Target, a very-short-patch-repair endonuclease from Alphaproteobacteria: MKRNAETRANAKSLRTNQTPPEQALWNILRGNRLGVKFVRQMVVAPYVADFAARSERLIVELDGDSHAGREAYDAARTAALEAKGWRVIRFTNSEVMTNIEGVARAILIAMGKDF

Starting binder, a 64-residue minibinder: RKTVEVPPGNEIYGVYWFKDSNGEWWVVVVFRNKKTGDLRFKQVLLDSEREARRLFRDVKRMMQ

A model of the two together, with the target as the first chain:
């Protein structure tokens, strides 16, 4: 059992680097599990994409409640990425945590896969 | 009976239906914002396979 100080430090590190929704999403994306390679934290200057598949020009983004009130920023970000030839699909933390299988299907749809 | 409405300024990009690992039936619809290209999805929980298949077919008809 971890001590309180160590537990807080570990939890802060995990929250900083990867939240539970980010981990769940990565679990369905990693290892070519959807048939294409995804990379975490890909730089598409000046932005850093949460997850990206270069071969498909697809960006997958989590816009959880910590991003509330950033609708204009998100729209400008999407438009800039679209101008560079990327397609962006966005999910909330709740969507990922309640229906990860549905999220996987939505990503396949965004890549134009039939199934 | 549940339906899917296309949000203003959006178009249907794709649709899928399936039974999840908990035995629940879903329809997933991906929408594309015509102005920005942003993709979002909506999920609809259905009471049965028949209702999920019906909604899927309805959405497919909306796509042509």
């Amino acid at each position: 059992m971890k001590r309180n100080a160590e537990t807080r430090a570990n939890a802060k590190s995990l929250r900083t680097n990867q939240t539970p929704p980010e981990q769940a999403l990565w679990n369905i994306l990693r290892g070519n599990r959807l048939g294409v390679k995804f990379v975490r934290q890909m730089v598409v200057a000046p932005y850093v994409a949460d997850f990206a598949a270069r071969s498909e020009r697809l960006i997958v983004e989590l816009d959880g409640d910590s991003h509330a009130g950033r609708e204009a920023y998100d729209a400008a970000r999407t438009a800039a990425l679209e101008a560079k030839g990327w397609r962006v699909i966005r999910f909330t933390n709740s969507e990922v945590m309640t229906n990860i299988e549905g999220v996987a299907r939505a990503i396949l749809i965004a890549m134009g896969k039939d199934f | 009976r549940k339906t899917v409405e296309v949000p203003p300024g959006n178009e249907i990009y794709g649709v899928y239906w399936f039974k999840d690992s908990n035995g629940e039936w879903w329809v997933v619809v991906v929408f594309r914002n015509k102005k920005t290209g942003d993709l979002r999805f909506k999920q609809v929980l259905l009471d049965s396979e028949r209702e999920a298949r019906r909604l899927f077919r309805d959405v497919k008809r909306m796509m042509q």

The site combines an exposed target strand, R87 to F91, with a neighboring helical face that includes G102, R105, A106 and I109. In the starting design, the binder's third strand pairs with the target strand, while side chains from its first two strands cover the helix. Every structure and binding outcome here comes from computation, not experiment. Each variant is compared with the template, meaning the best design so far, and all mutations are in the binder.

## Variant 1: V28Y

V28, on the binder's second strand, rests against target G102 and A106. With tyrosine there, predicted affinity falls sharply, and no reliable binding arrangement emerges. Glycine and alanine let a partner come very close to the helix, so there is probably too little room at this position for a large ring.

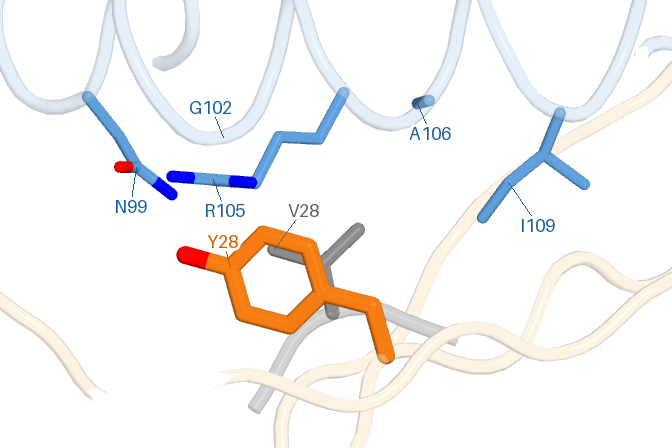
V28Y near target G102, R105, A106 and I109, with the old side chain in gray, the new one in orange and target residues in blue. Here and below, any dashes link polar atoms that lie close in one sampled model; the description keeps to bonds found in a majority of the models.

## Variant 2: S21R

Binder loop residue S21 hydrogen bonds to target E101 through both its backbone and its side chain. The arginine variant scores far below the template and cannot be placed on the target with confidence. Arginine beside glutamate looks attractive on paper, and the contacts do not explain the drop.

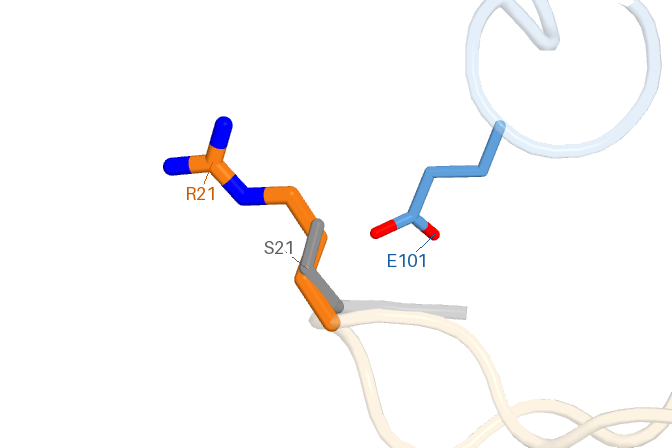
S21R beside target E101.

## Variant 3: V15I

V15, on the binder's first strand, only grazes target I109. Predicted affinity is essentially unchanged with isoleucine, and the template stays. The longer side chain makes the same marginal contact, which suggests that the extra carbon finds nothing useful to cover.

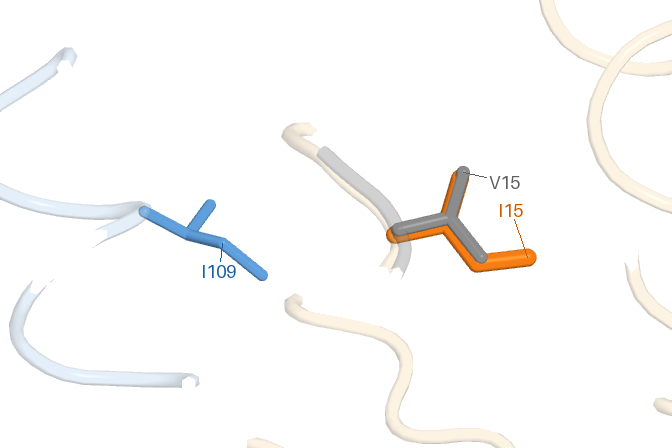
V15I beside target I109.

## Variant 4: L39F

Binder L39 does two jobs: its backbone pairs with target V88 and R90, and it nestles against R87, V88, I89 and A110. Phenylalanine is strongly disfavored by the calculation, which gives no dependable complex. A rigid ring may be hard to accommodate with the surrounding binder residues as they stand, though that need not hold in other surroundings.

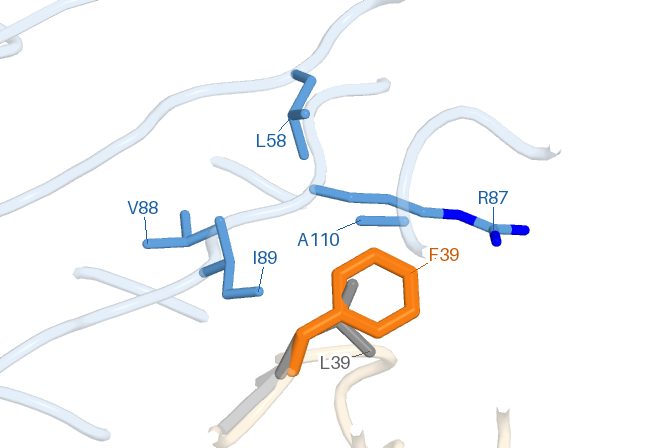
L39F among target L58, R87, V88, I89 and A110.

## Variant 5: Q43Y

Q43, further along the binder's third strand, lies against target N99 and hydrogen bonds to it. Tyrosine sends predicted affinity steeply down, leaving the binder's placement uncertain. The amide is gone, and the new ring may also compete for space with binder F41, which already covers the nearby surface around target G102, V103 and A106.

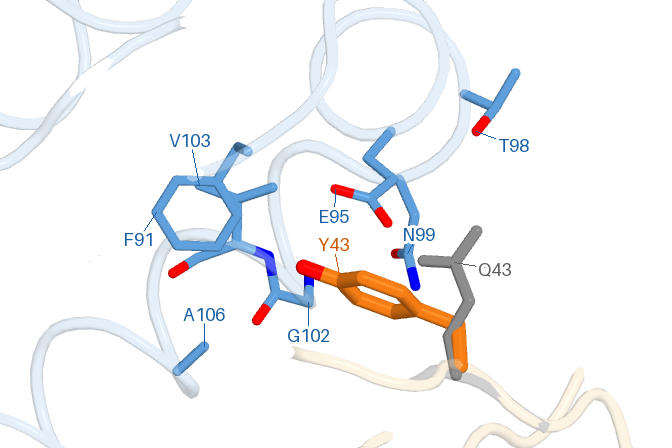
Q43Y, laid onto the template's pose, with target F91, E95, N99, G102, V103 and A106.

## Variant 6: Y13A

Binder Y13 hydrogen bonds to target R87 and lies across R87, I109 and A110. The alanine variant scores far lower, with no trustworthy pose. A methyl group cannot span the gap between the target's strand and helix, so lost coverage is a likely cause. This mutation removes the ring and hydroxyl together and cannot separate their contributions.

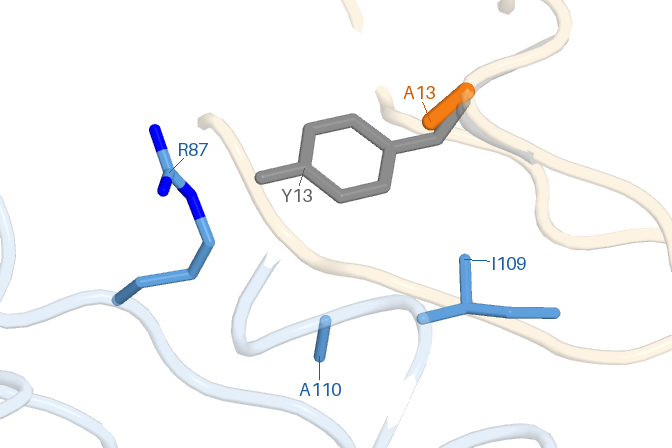
Y13A, laid onto the template's pose, with target R87, I109 and A110.

## Variant 7: F41P

Binder F41 reaches across target F91, E95, G102, V103 and A106. With proline, predicted affinity rises, and F41P enters the template. P41 touches only F91, so the contacts do not account for the gain. Proline might hold the strand in a suitable shape or relieve crowding, but both explanations are guesses.

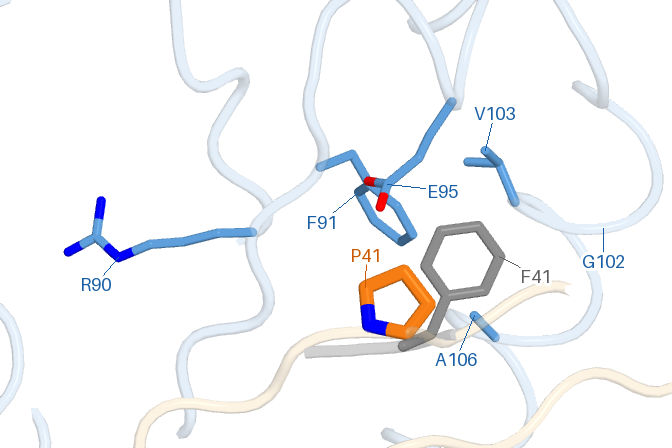
F41P with target R90, F91, E95, G102, V103 and A106.

## Variant 8: F18N

F18, on the binder's first strand, covers target E101, G102 and R105. Asparagine scores far below the template. N18 keeps only a faint contact with E101, and a new hydrogen bond from binder D38 to target T78 does not compensate. A short polar group is probably a poor substitute for a flat ring over glycine and the aliphatic stems of the charged residues.

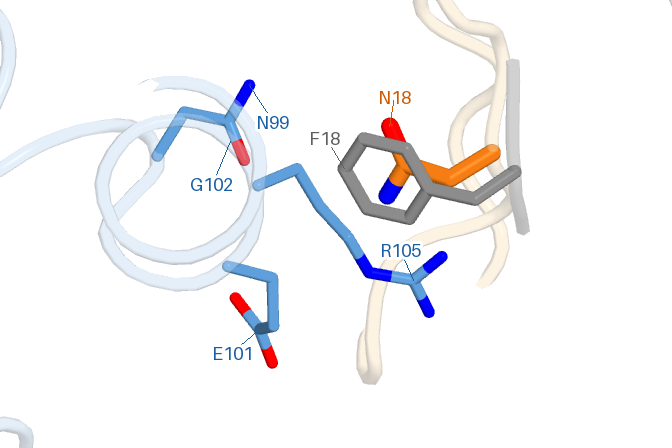
F18N near target N99, E101, G102 and R105.

## Variant 9: D38L

Binder D38 touches target T78 and forms a salt bridge with R90. The calculation favors leucine, and D38L joins F41P in the template.

L38 sits against T78, V88 and R90. Binder R40 also changes partners: it gives up a salt bridge with target D63 and an awkward approach to the like-charged R90, and instead bonds to the R90 backbone and pairs with E95. Nonpolar packing and the better-placed arginine plausibly outweigh the charge pairs given up.

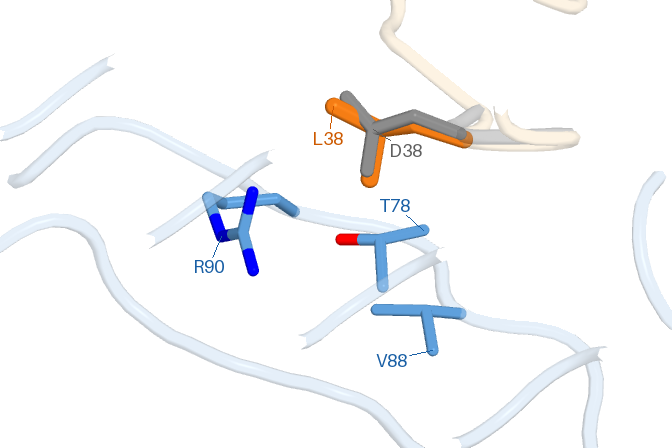
D38L against target T78, V88 and R90.

## Variant 10: Q43E

Binder Q43 still has its hydrogen bond to target N99. On changing it to glutamate, predicted affinity falls a long way. E43 hardly reaches N99. The shape is nearly the same, but glutamate cannot donate a hydrogen bond, and its charge may be unwelcome near target E95 and E101.

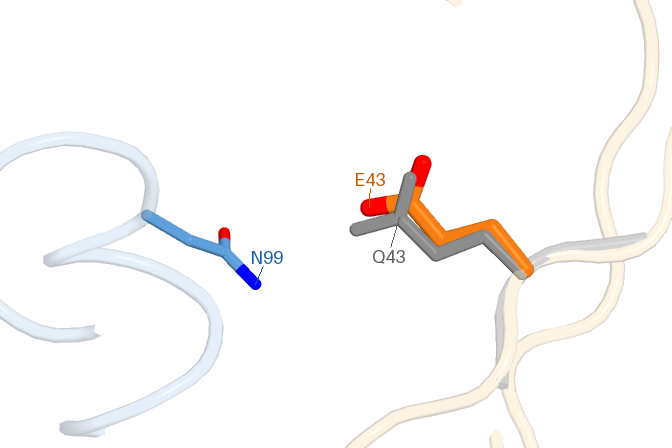
Q43E beside target N99, with the old binder laid onto the new pose.

## Variant 11: S21R

This mutation returns on a template carrying D38L + F41P, where binder S21 still hydrogen bonds to target E101. It scores about level with the template and is not kept.

R21 retains the backbone hydrogen bond and forms a salt bridge with E101, but binder D20 now sits close to that same negative charge, perhaps cancelling the benefit. The contrast with variant 2 shows how much a mutation's effect can depend on the rest of the binder.

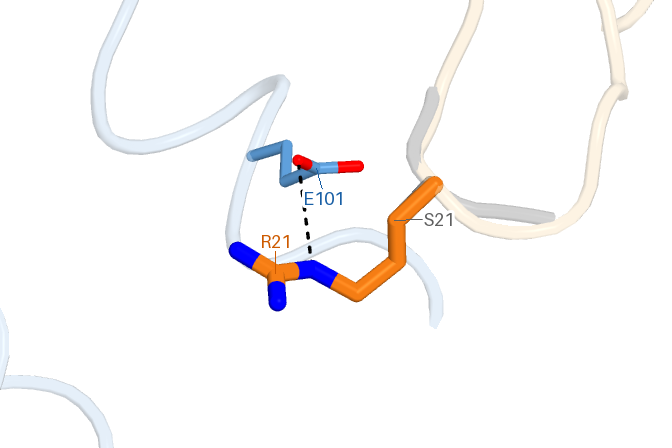
S21R with target E101.

## Variant 12: Y16A + R32L + L39F + R40L

In the template, Y16 touches target R105 and F115, and R32 brushes E82. L39 pairs with the target strand, while R40 engages the R90 backbone and E95. Together, the mutations leave predicted affinity about where it was, and none is carried forward.

The binder shifts. A16 meets target I109 and D114, L32 has no stable partner, and L40 leans on E95. F39 lies along I89, R90 and F91, keeping the backbone pairing with R90 but not V88, and binder Y13 loses R87. A ring at 39 can evidently fit in this setting, though the individual effects cannot be untangled.

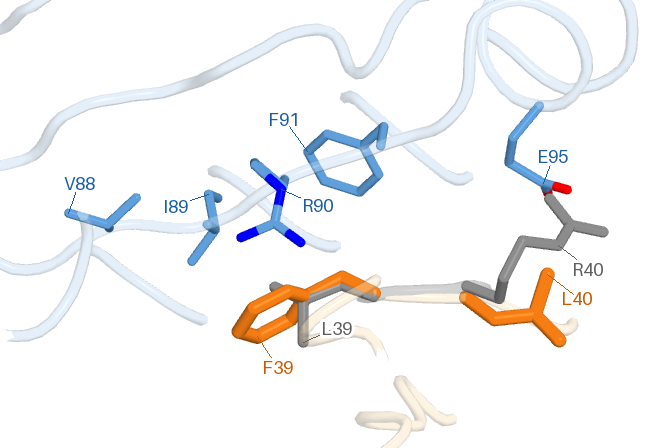
L39F + R40L along target V88, I89, R90, F91 and E95, with the old binder laid onto the new pose.

## Variant 13: F18Q

Binder F18 lies over target E101, G102 and R105. Glutamine is heavily disfavored by the calculation. Q18 hydrogen bonds to R105, but the binder slides: L38 and L39 pick up target F91, while Y13 loses R87 and Y16 loses F115. With both amides faring poorly, the ring at 18 appears to help seat the binder on the helix.

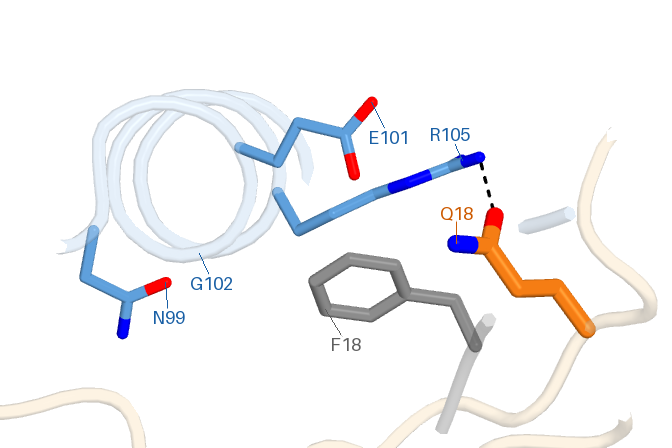
F18Q near target N99, E101, G102 and R105.

## Variant 14: V15T + Y16E + V30I + R40V

Binder V15 skims target I109, Y16 contacts R105 and F115, V30 rests on A106 and I109, and R40 bonds to the R90 backbone and E95. The combination scores far below the template.

T15 and I30 keep their predecessors' contacts. E16 retains only F115, and V40 makes just a glancing contact with R90. Binder V28 also loses G102, and D20 nears the like-charged E101. Losing the bonds of R40 and placing an acid near target D114 are both plausible costs, but neither is tested alone here.

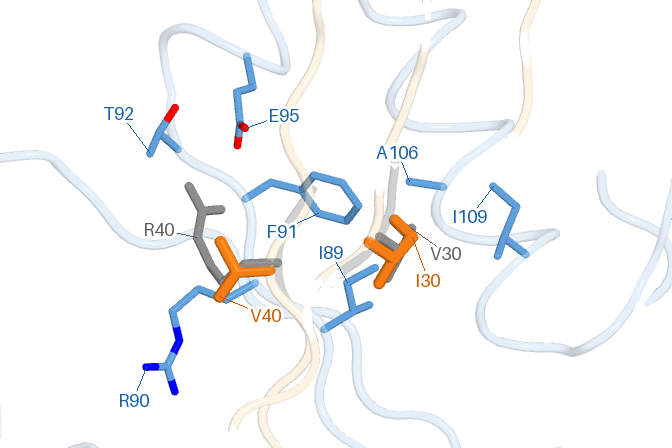
V30I + R40V with target I89, R90, F91, E95, A106 and I109.

## Variant 15: G37P

G37, early in the binder's third strand, makes only light contact with target T78, E82 and V88. Predicted affinity falls with proline. P37 presses against T78, E82 and R87 and gains a backbone hydrogen bond to V88, yet binder T36 loses A75 and L38 loses T78. Replacing flexible glycine may pull those neighbors out of place, at a cost greater than the local gain.

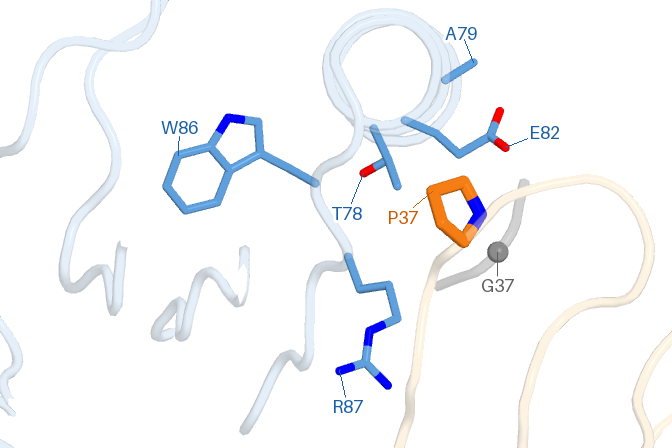
G37P near target T78, A79, E82, W86 and R87.

## Variant 16: R40Q

Binder R40 lies along target R90, hydrogen bonds to its backbone and forms a salt bridge with E95. Glutamine scores below the template. Q40 loses both bonds and scarcely touches R90. This single mutation suggests that arginine's reach and charge are useful here, although variant 12 shows that a design with other changes can manage without them.

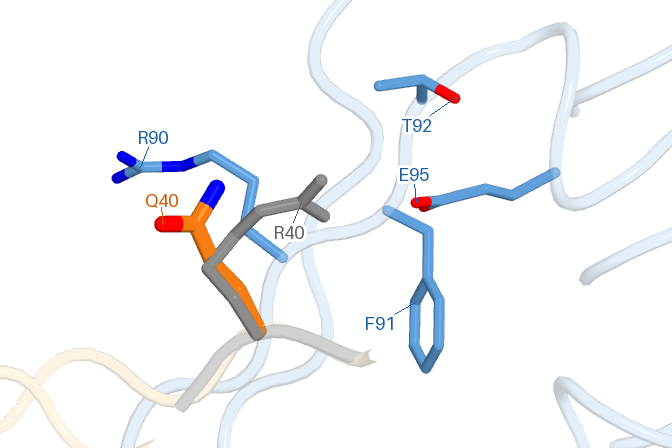
R40Q with target R90, F91, T92 and E95.

## Variant 17: Y13F + Y16R + L39Y + Q43F

Binder Y13 covers target R87, I109 and A110, with a hydrogen bond to R87, and Y16 touches R105 and F115. L39 pairs with the target strand, and Q43 bonds to N99. Predicted affinity rises, and all four mutations pass into the template.

F13 covers the same residues without the hydrogen bond. R16 contacts I109 and F115 and forms a salt bridge with D114. Y39 lies along R87, V88 and I89 and preserves the backbone pairing with V88 and R90. Binder F18 trades E101 for F115, and V28 trades G102 for I109.

F43 now covers target E95, G102, V103 and A106, the patch vacated by F41P. That could explain why a ring fits at 43 here when tyrosine scored so poorly alongside F41, although the hydroxyl and other neighbors differ too. The gain belongs to the set, with no one mutation shown to cause it.

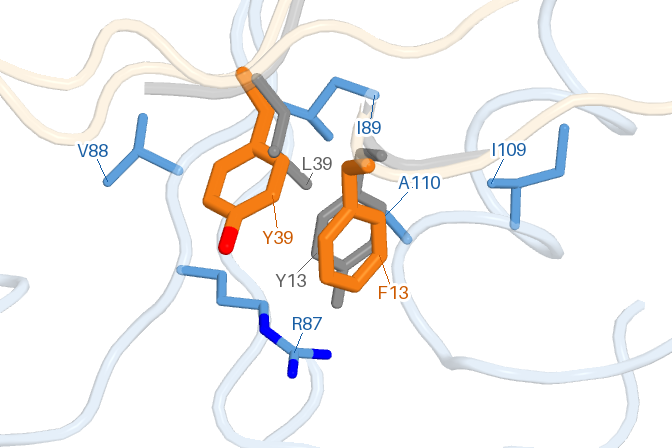
L39Y + Y13F against target R87, V88, I89, I109 and A110.

## Variant 18: P41D

Binder P41 rests against target F91. Aspartate scores far below the template, and the modelled complex becomes unreliable. The position has accommodated phenylalanine and proline, both nonpolar, so a carboxylate beside F91 and near E95 is probably a poor match. Any backbone restraint from proline is lost as well.

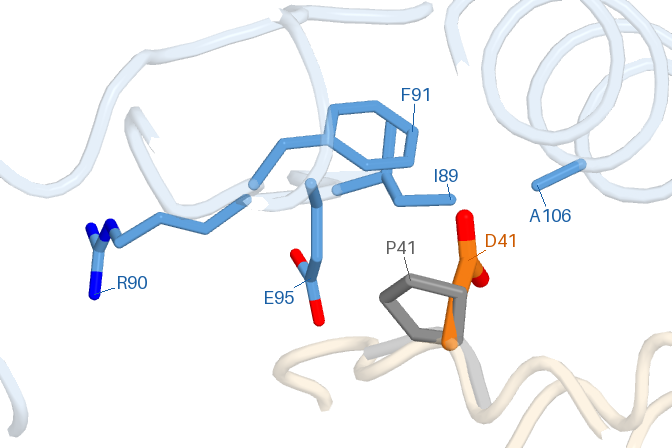
P41D, laid onto the template's pose, with target I89, R90, F91, E95 and A106.

## Variant 19: R16G

Binder R16 touches target I109 and F115 and pairs with D114. Glycine makes no appreciable difference to predicted affinity, so the template keeps R16. G16 has only slight contact with I109 and F115, and binder F18 moves from F115 back to E101. The salt bridge seems to add little overall, making Y16R an unlikely main source of the gain in variant 17.

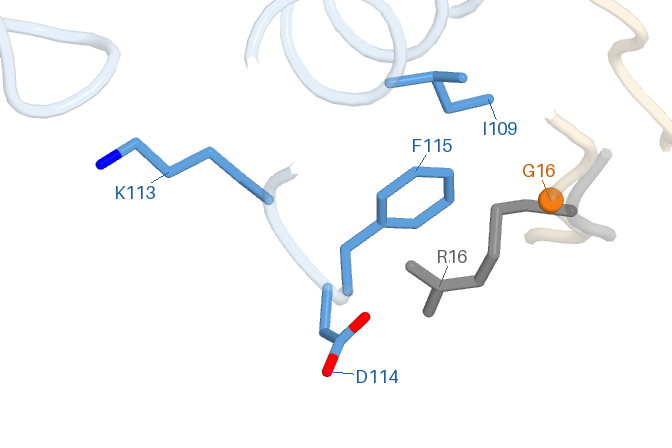
R16G near target I109, K113, D114 and F115.

## The best design and what the target wants

Variant 17 is the best overall, carrying Y13F + Y16R + D38L + L39Y + F41P + Q43F. It scores far above the starting design, and its interface is predicted with confidence.

Final sequence: RKTVEVPPGNEIFGVRWFKDSNGEWWVVVVFRNKKTGLYRPKFVLLDSEREARRLFRDVKRMMQ

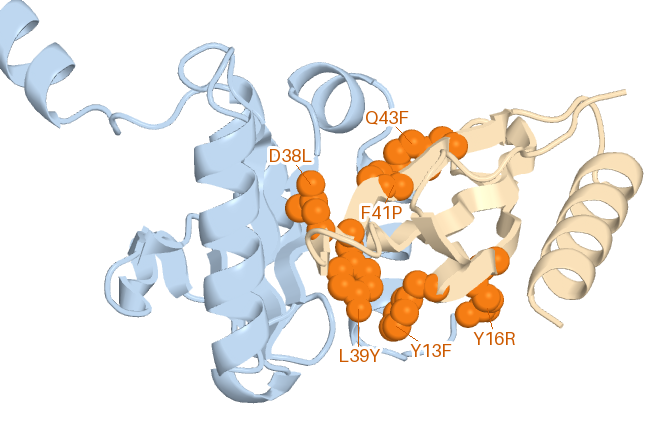
The final complex, with the target in pale blue, the binder in pale orange and side chains that differ from the start as orange spheres.

The predictions favor a binder that pairs its backbone with target V88 and R90 through position 39 and covers the adjacent helix with nonpolar side chains. Along the pairing strand, they favor flexible glycine at 37, leucine at 38 against T78 and V88, arginine at 40 reaching E95, and proline at 41 against F91. Rings at 39 and 43 depend on context: each scores poorly as a lone change to the starting design, yet both appear in the best combination.

Over the helix, the calculation favors a ring at 13 across R87, I109 and A110, with no need for its hydroxyl, and another at 18 over G102 and R105. Compact valines at 28 and 30 sit against A106 and I109. Positions 15 and 16 look more forgiving, and arginine at 21 offers no predicted advantage over serine.

The changes to avoid, according to these predictions, are a bulky ring at 28, alanine at 13, amides at 18, proline at 37, and acids at 41 or 43. An added salt bridge or hydrogen bond does not reliably raise predicted affinity on this surface, so judge each one by what happens to the packing around it.